Designing a minibinder against a Caudoviricetes coil containing protein

The target is a coil containing protein from unclassified Caudoviricetes, or possibly one domain of it.

Target sequence: MASKLIKGNINLKLTLENSQVGDVIYLEAEDLTKFNDVMKQVSSYASRAKIKVKQTAFKGLSNNDQLIKISKVEIISK

Starting minibinder: SDLSEADKKKLRSMVSVIQKLSKEDGKPYPVAVYIDPKKNEPFALTGKEDIEELKKTLSEFQGKSYSPDRIIAGIKDEKELEKFLN

Here is the predicted structure of the unmutated complex.
Amino acid sequence: MASKLIKGNINLKLTLENSQVGDVIYLEAEDLTKFNDVMKQVSSYASRAKIKVKQTAFKGLSNNDQLIKISKVEIISK
Amino acid sequence: SDLSEADKKKLRSMVSVIQKLSKEDGKPYPVAVYIDPKKNEPFALTGKEDIEELKKTLSEFQGKSYSPDRIIAGIKDEKELEKFLN
Repeated sequence: MASKLIKGNINLKLTLENSQVGDVIYLEAEDLTKFNDVMKQVSSYASRAKIKVKQTAFKGLSNNDQLIKISKVEIISK
Repeated sequence: SDLSEADKKKLRSMVSVIQKLSKEDGKPYPVAVYIDPKKNEPFALTGKEDIEELKKTLSEFQGKSYSPDRIIAGIKDEKELEKFLN
């Protein structure tokens, strides 16, 4: 089981395809207005690849007083 | 508390900003905080009632980029914050 932190632009399809069951991937949106899109993209790609994921949203604050949202993506089955 | 005065100011500022931003979404507590005096990127995580879940998630999110002087703490409410800062 491994944890990965991914910020910014990623190849989500490739990341999910290369994942293993039990992997945890943390995704931070570039801004808060895109967070729901990030979660929807994860669900869409996972569904197309027949990968079951569990996403849990968290709210965070960085040193620059930037509110961020993080999706914790758990790979349940492949 | 083992925090320096500079670290205490950062923590107080972070909690204050979380309180401001959480007015629309409810409570700023519990909050988990990560402070690494060798990195200028402290971080806080909230939005869940389970403080141990917040601490674990924060630790995993920050990864292995840490120093032996790092602090990961869960703060349940304002009373606990004051104890942590003193």

Nothing here comes from experiment: both the structures and the effects on binding are predictions.

1. The starting design is our first template, the best design so far against which a variant is judged. Leu45→Glu replaces a side chain on the binder's second strand that rests against target Phe58. Modeling suggests a large loss of affinity. The variant has no reliable docked position, probably because a carboxylate is costly to bury against a phenyl ring.

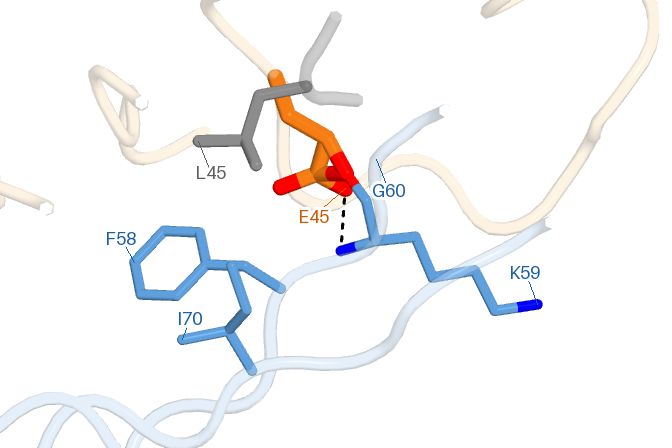
Leu45→Glu with target Phe58, Lys59, Gly60 and Ile70, showing the old side chain in gray, the new one in orange and target residues in blue. Here and below, any dashes link polar atoms that lie close in one sampled model; the text counts only contacts that most of the models share.

2. Phe43→Tyr + Glu53→Asp + Thr57→Glu spans that strand and the second helix. Binder Phe43 sits among target Gly60, Leu61, Ser62, Ile68 and Ile70, while both helix residues touch target Phe58, the threonine also reaching Tyr26. The predicted outcome against the template is a heavy loss. No dependable complex forms. A hydroxyl or a charge may be unwelcome on this largely nonpolar surface, but the three effects cannot be separated.

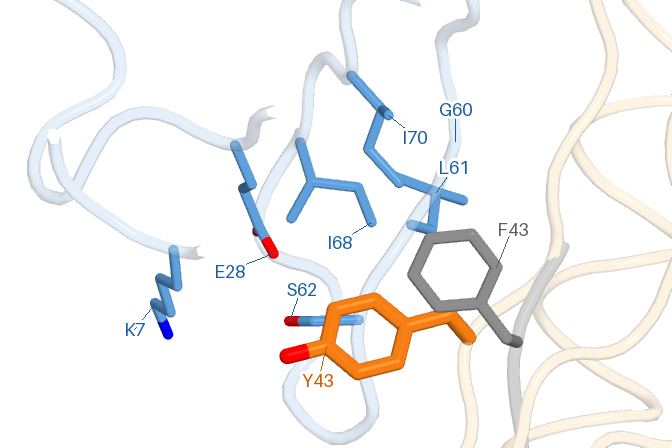
Phe43→Tyr among target residues including Gly60, Leu61, Ser62, Ile68 and Ile70.

3. Pro28→Asn + Pro42→Asn + Phe61→Leu alters a loop proline with no lasting contact, a strand proline that grazes target Leu61, Ser62 and Asn63, and a second-helix ring lying on target Leu5, Tyr26 and Ile70. Swapping these in is expected to make a stronger binder, and this becomes the template. Binder Asn42 makes backbone hydrogen bonds with target Asn63, the new leucine keeps target Tyr26 and Ile70, and binder Ile18 picks up target Gly60. Binder Asn28 still has no regular partner. Proline lacks a backbone NH, so replacing it at 42 plausibly extends the strand pairing between the chains, though that change is not tested alone.

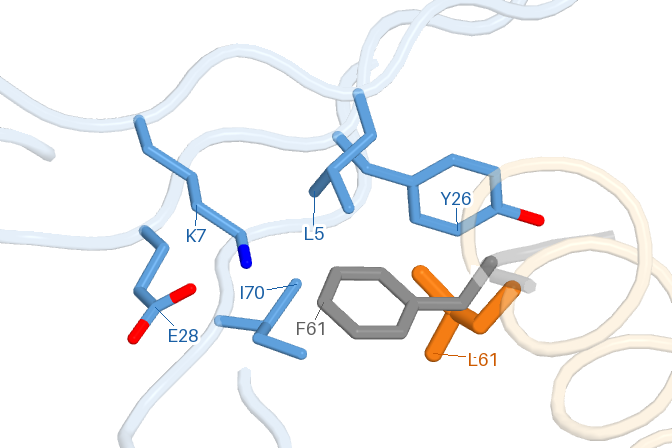
Phe61→Leu with target Leu5, Lys7, Tyr26, Glu28 and Ile70.

4. In Met14→Ala + Thr46→Asp + Thr57→Lys, the first-helix methionine only brushes target Leu61. Binder Thr46 pairs its backbone with target Lys59 and leans on it, while binder Thr57 touches target Tyr26 and Phe58 and hydrogen-bonds to Lys72. Modeling indicates that affinity falls sharply. With no trustworthy complex, I can only suspect that aspartate, a poor strand former, disturbs the pairing, or that the new lysine repels target Lys72.

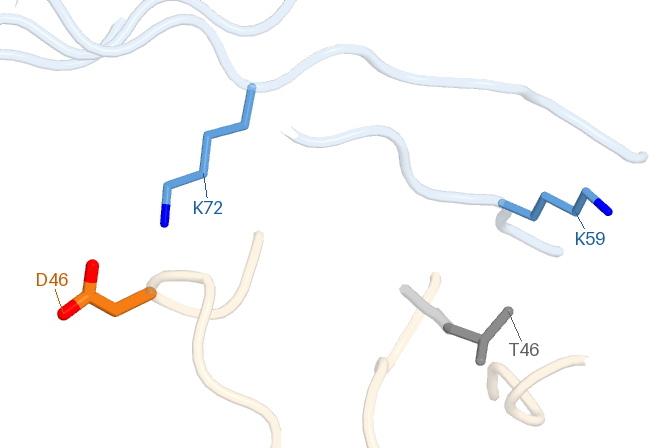
Thr46→Asp overlaid on the template's pose, with target Lys59 and Lys72.

5. Ala44→Glu changes a strand residue whose backbone pairs with target Leu61. Relative to the template, the computed result is a large loss. The binder can no longer be placed with confidence. Glutamate could make the same backbone bond, so the likely trouble is its length or charge beside the target's leucine.

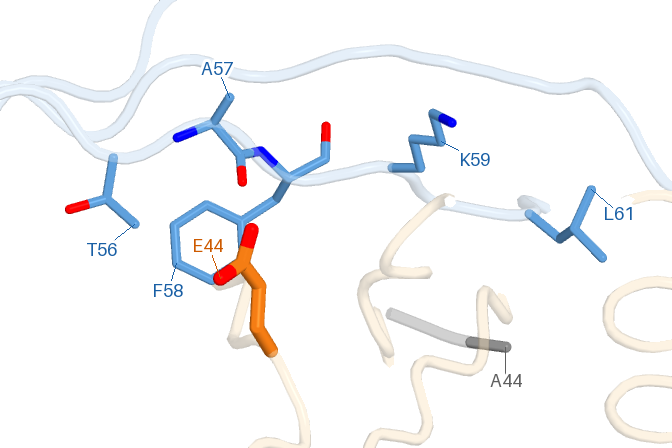
Ala44→Glu overlaid on the template's pose, with target Thr56, Ala57, Phe58, Lys59 and Leu61.

6. Asp25→Gln + Asn42→Trp + Leu45→Asp involves the first helix's salt bridge to target Lys59, the backbone link to target Asn63 and the packing against target Phe58. These changes are predicted to leave a far weaker binder. No convincing binding mode remains. An acid at 45 was enough in variant 1 and may be here, although the other changes could contribute.

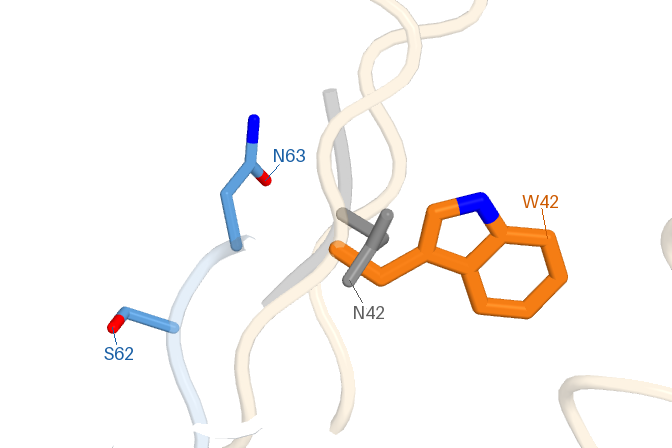
Asn42→Trp overlaid on the template's pose, with target Ser62 and Asn63.

7. Val17→Thr changes a first-helix residue that lies against target Leu61. Modeling suggests that the binder gains affinity, and the change is carried forward. Threonine has nearly valine's shape and keeps the same contact. Its hydroxyl might suit a partly exposed site, but the contacts do not explain the gain.

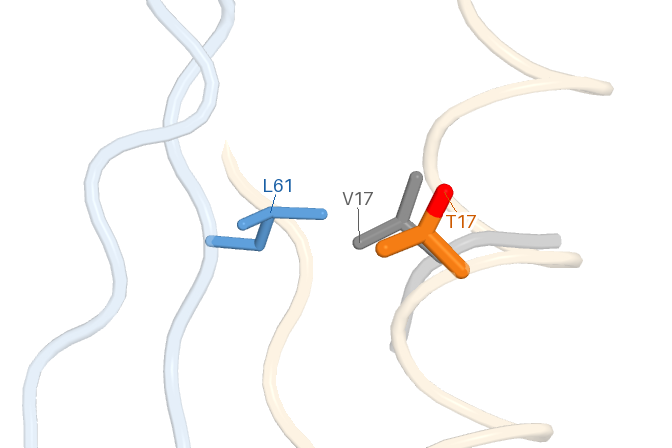
Val17→Thr beside target Leu61.

8. Thr57→Ile replaces the second-helix residue that touches target Tyr26 and Phe58 and hydrogen-bonds to Lys72. The predicted outcome against the template is a loss. Isoleucine still meets both rings but cannot bond to the lysine, and a new salt bridge from binder Lys10 to target Asp65 does not compensate. The hydroxyl appears to be worth more here than extra hydrocarbon.

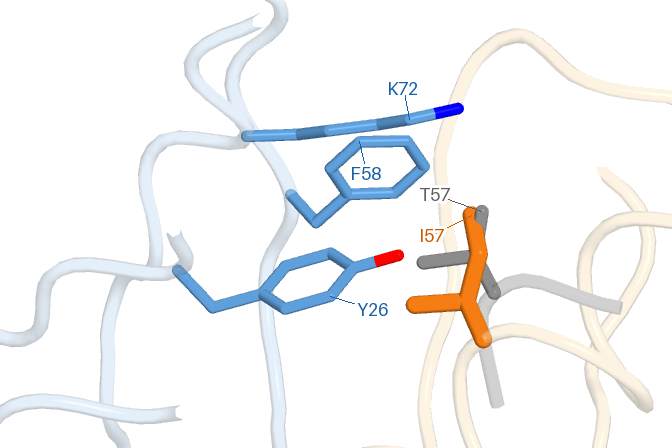
Thr57→Ile with target Tyr26, Phe58 and Lys72.

9. Ser22→Ala takes the hydroxyl from a first-helix residue that just grazes target Lys59. The swap is expected to leave a weaker binder. Alanine makes no persistent contact with the target, but the serine's was so marginal that its loss hardly accounts for the result.

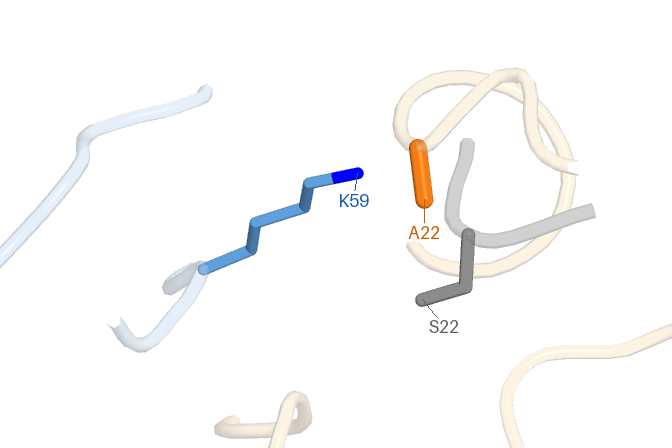
Ser22→Ala near target Lys59, with the template overlaid on the variant's pose.

10. Asn40→Leu + Leu54→Tyr + Thr57→Leu alters a strand residue whose backbone bonds to target Asn63, a second-helix leucine on target Phe58, and the threonine bonded to target Lys72. Modeling points to a steep drop in affinity. No reliable complex emerges. Losing the threonine hydroxyl probably hurts, as in variant 8, and the tyrosine may crowd target Phe58, but neither can be singled out.

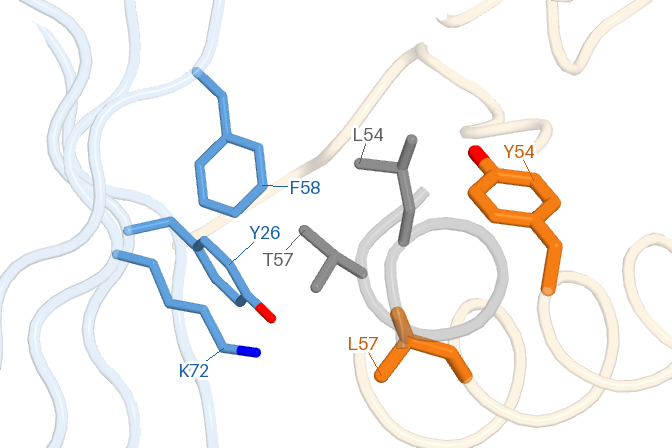
Leu54→Tyr + Thr57→Leu overlaid on the template's pose, with target Tyr26, Phe58 and Lys72.

11. Asn40→Gly + Glu60→Asp + Gln62→Leu revisits the backbone link to target Asn63 and alters the second helix, where the glutamate touches and hydrogen-bonds to target Tyr26 and the glutamine has no regular partner. The computed outcome is a gain, making this the template. Binder Gly40 keeps the backbone bond, and binder Asp60 holds target Tyr26 while adding a hydrogen bond to Ser3. Binder Leu62 has no lasting contact, but binder Lys10 forms a salt bridge with target Asp65. The added polar contacts may explain the gain, though no one change can take the credit.

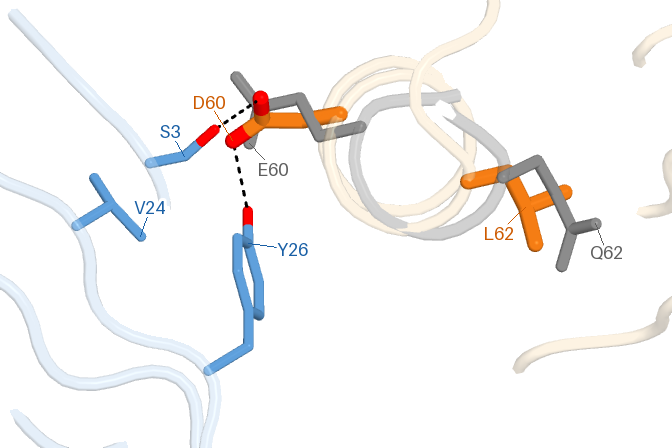
Glu60→Asp + Gln62→Leu with target Ser3, Val24 and Tyr26.

12. Met14→Ile + Gly40→Asn + Gly47→Phe changes the methionine now resting on target Leu61, the glycine bonded to target Asn63, and a loop glycine skimming target Ala57 and Phe58. Together they are predicted to leave a much weaker binder. It still docks, with the isoleucine on target Leu61, the phenylalanine on target Thr56 and Phe58, and extra packing from binder Ile18 and Thr46. However, binder Asn40 scarcely reaches target Asn63, binder Lys10 loses its bonds to target Asn63 and Asp65, and binder Phe43 leaves target Gly60. The new packing may come at the price of loosening the Asn63 end of the site.

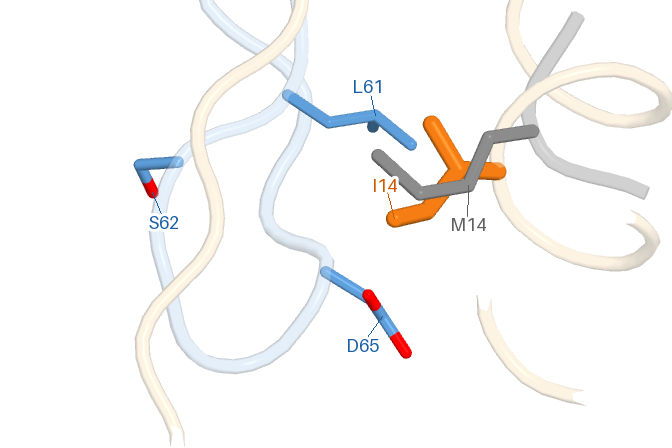
Met14→Ile with target Leu61, Ser62 and Asp65.

13. Ala44→Glu + Lys48→Asn + Glu49→Phe takes in the alanine paired with target Leu61 and two loop residues. The lysine brushes target Thr56 and Ala57, while the glutamate lies on target Phe58 and forms a salt bridge with Lys72. Modeling suggests a severe loss of affinity. There is no credible docked structure. Ala44→Glu did this alone in variant 5, and the loop changes fail to rescue it.

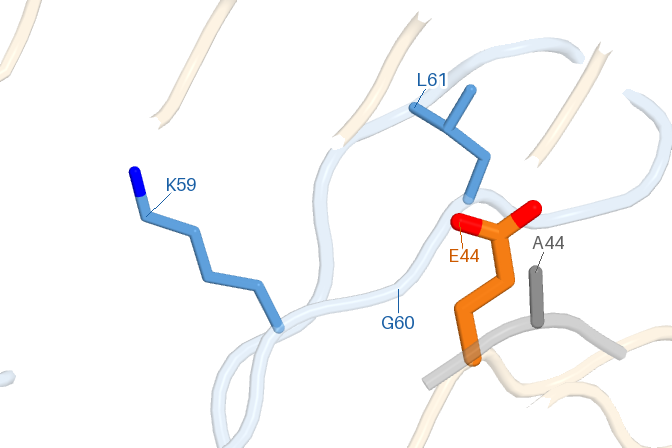
Ala44→Glu with target Lys59, Gly60 and Leu61.

14. Asp69→Ile changes a binder loop residue with no sustained target contact. Against the template, the predicted outcome is a wash, and the change is not kept. Isoleucine finds no partner either, which probably explains the indifference. Hydrogen bonds from binder Asn42 to target Asn63 and from binder Asp60 to target Ser3 drop out without evident cost.

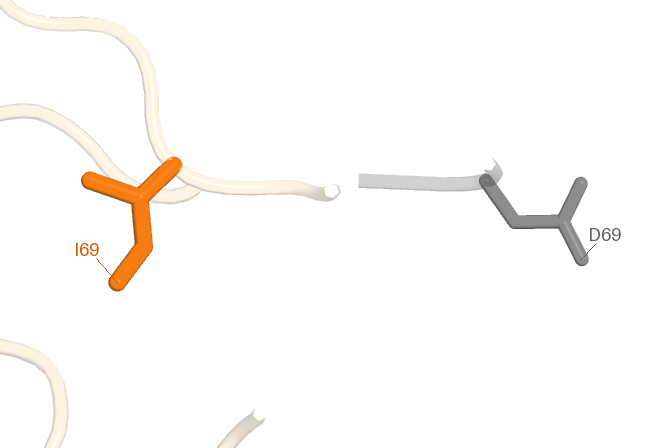
Asp69→Ile with the template overlaid on the variant's pose and no target residue near enough to draw.

15. Leu21→Ala shortens a first-helix side chain that touches target Leu67. Swapping it in is expected to give a stronger binder, and this becomes the template. Alanine still meets target Leu67 and now reaches Lys59, as does binder Ile18, so the smaller residue may let the helix settle closer. The second helix adjusts too: binder Thr57 packs against target Lys72, binder Asp60 trades target Ser3 for a salt bridge with Lys4, and binder Leu61 leaves target Ile70.

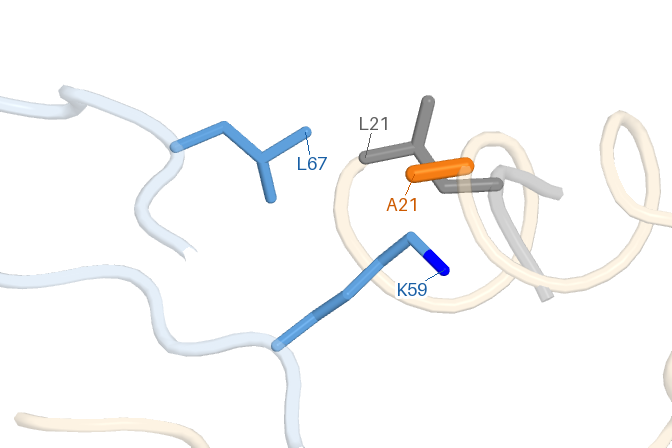
Leu21→Ala with target Lys59 and Leu67.

16. Leu61→Tyr replaces the binder residue that now lies on target Leu5 and Tyr26 and pairs its backbone with Lys4. Modeling suggests that affinity stays about the same, so the template stands. Tyrosine keeps that packing, reaches target Ile70 and hydrogen-bonds to Glu28. Meanwhile binder Thr57 loses its packing on target Lys72, and binder Asp60 swaps its salt bridge with target Lys4 back for Ser3. The gains and losses plausibly cancel.

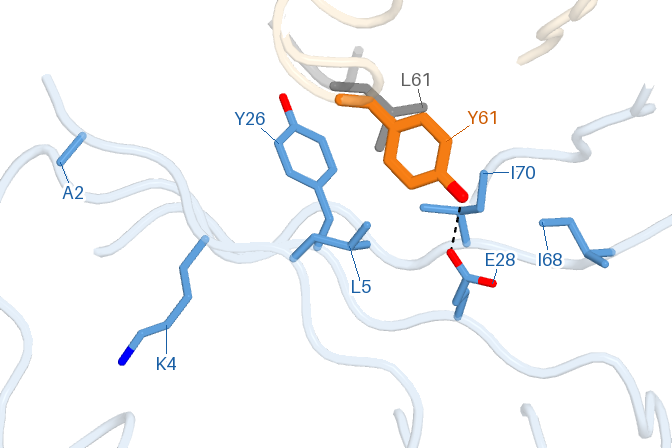
Leu61→Tyr among target residues including Lys4, Leu5, Tyr26, Glu28 and Ile70.

The best design is variant 15, which has a confidently modeled interface and is predicted to bind far better than the start. It carries Val17→Thr + Leu21→Ala + Pro28→Asn + Asn40→Gly + Pro42→Asn + Glu60→Asp + Phe61→Leu + Gln62→Leu.

Final sequence: SDLSEADKKKLRSMVSTIQKASKEDGKNYPVAVYIDPKKGENFALTGKEDIEELKKTLSDLLGKSYSPDRIIAGIKDEKELEKFLN

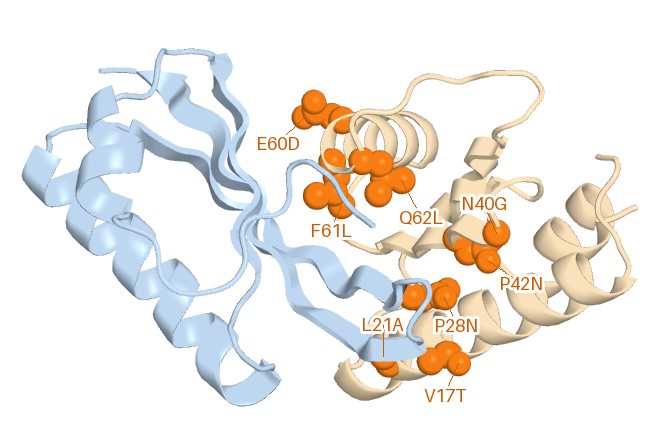
The final complex, with the target in pale blue, the binder in pale orange and side chains that differ from the start as orange spheres.

The predictions favor a binder strand that pairs its backbone with target Lys59, Leu61 and Asn63, here through binder positions 46, 44, 42 and 40. Position 42 seems best served by a residue with a free backbone NH, and position 44 by a small, uncharged one. Nonpolar side chains cover the adjoining surface, with binder Phe43 over target Gly60 to Ser62, and binder Leu45 and Leu54 on target Phe58.

On the binder's first helix, the models favor modest side chains, Thr17 and Ala21, against target Leu61, Lys59 and Leu67, with binder Met14 and Ile18 packing alongside and serine kept at 22. On the second helix they prefer threonine at 57, which both touches the target's aromatic rings and bonds to its Lys72, while leucine and tyrosine serve about equally at 61. Around this core, the best design matches charges: binder Asp25, Glu49 and Asp60 meet target Lys59, Lys72 and Lys4, respectively, and binder Lys10 meets target Asp65, although none of these pairs is tested alone.

The predictions argue most clearly against acidic side chains at binder positions 44 and 45, and also against giving up the hydroxyls at 22 and 57. Nor do they reliably reward added bulk, since new contacts in one place can come with the loss of others across the interface.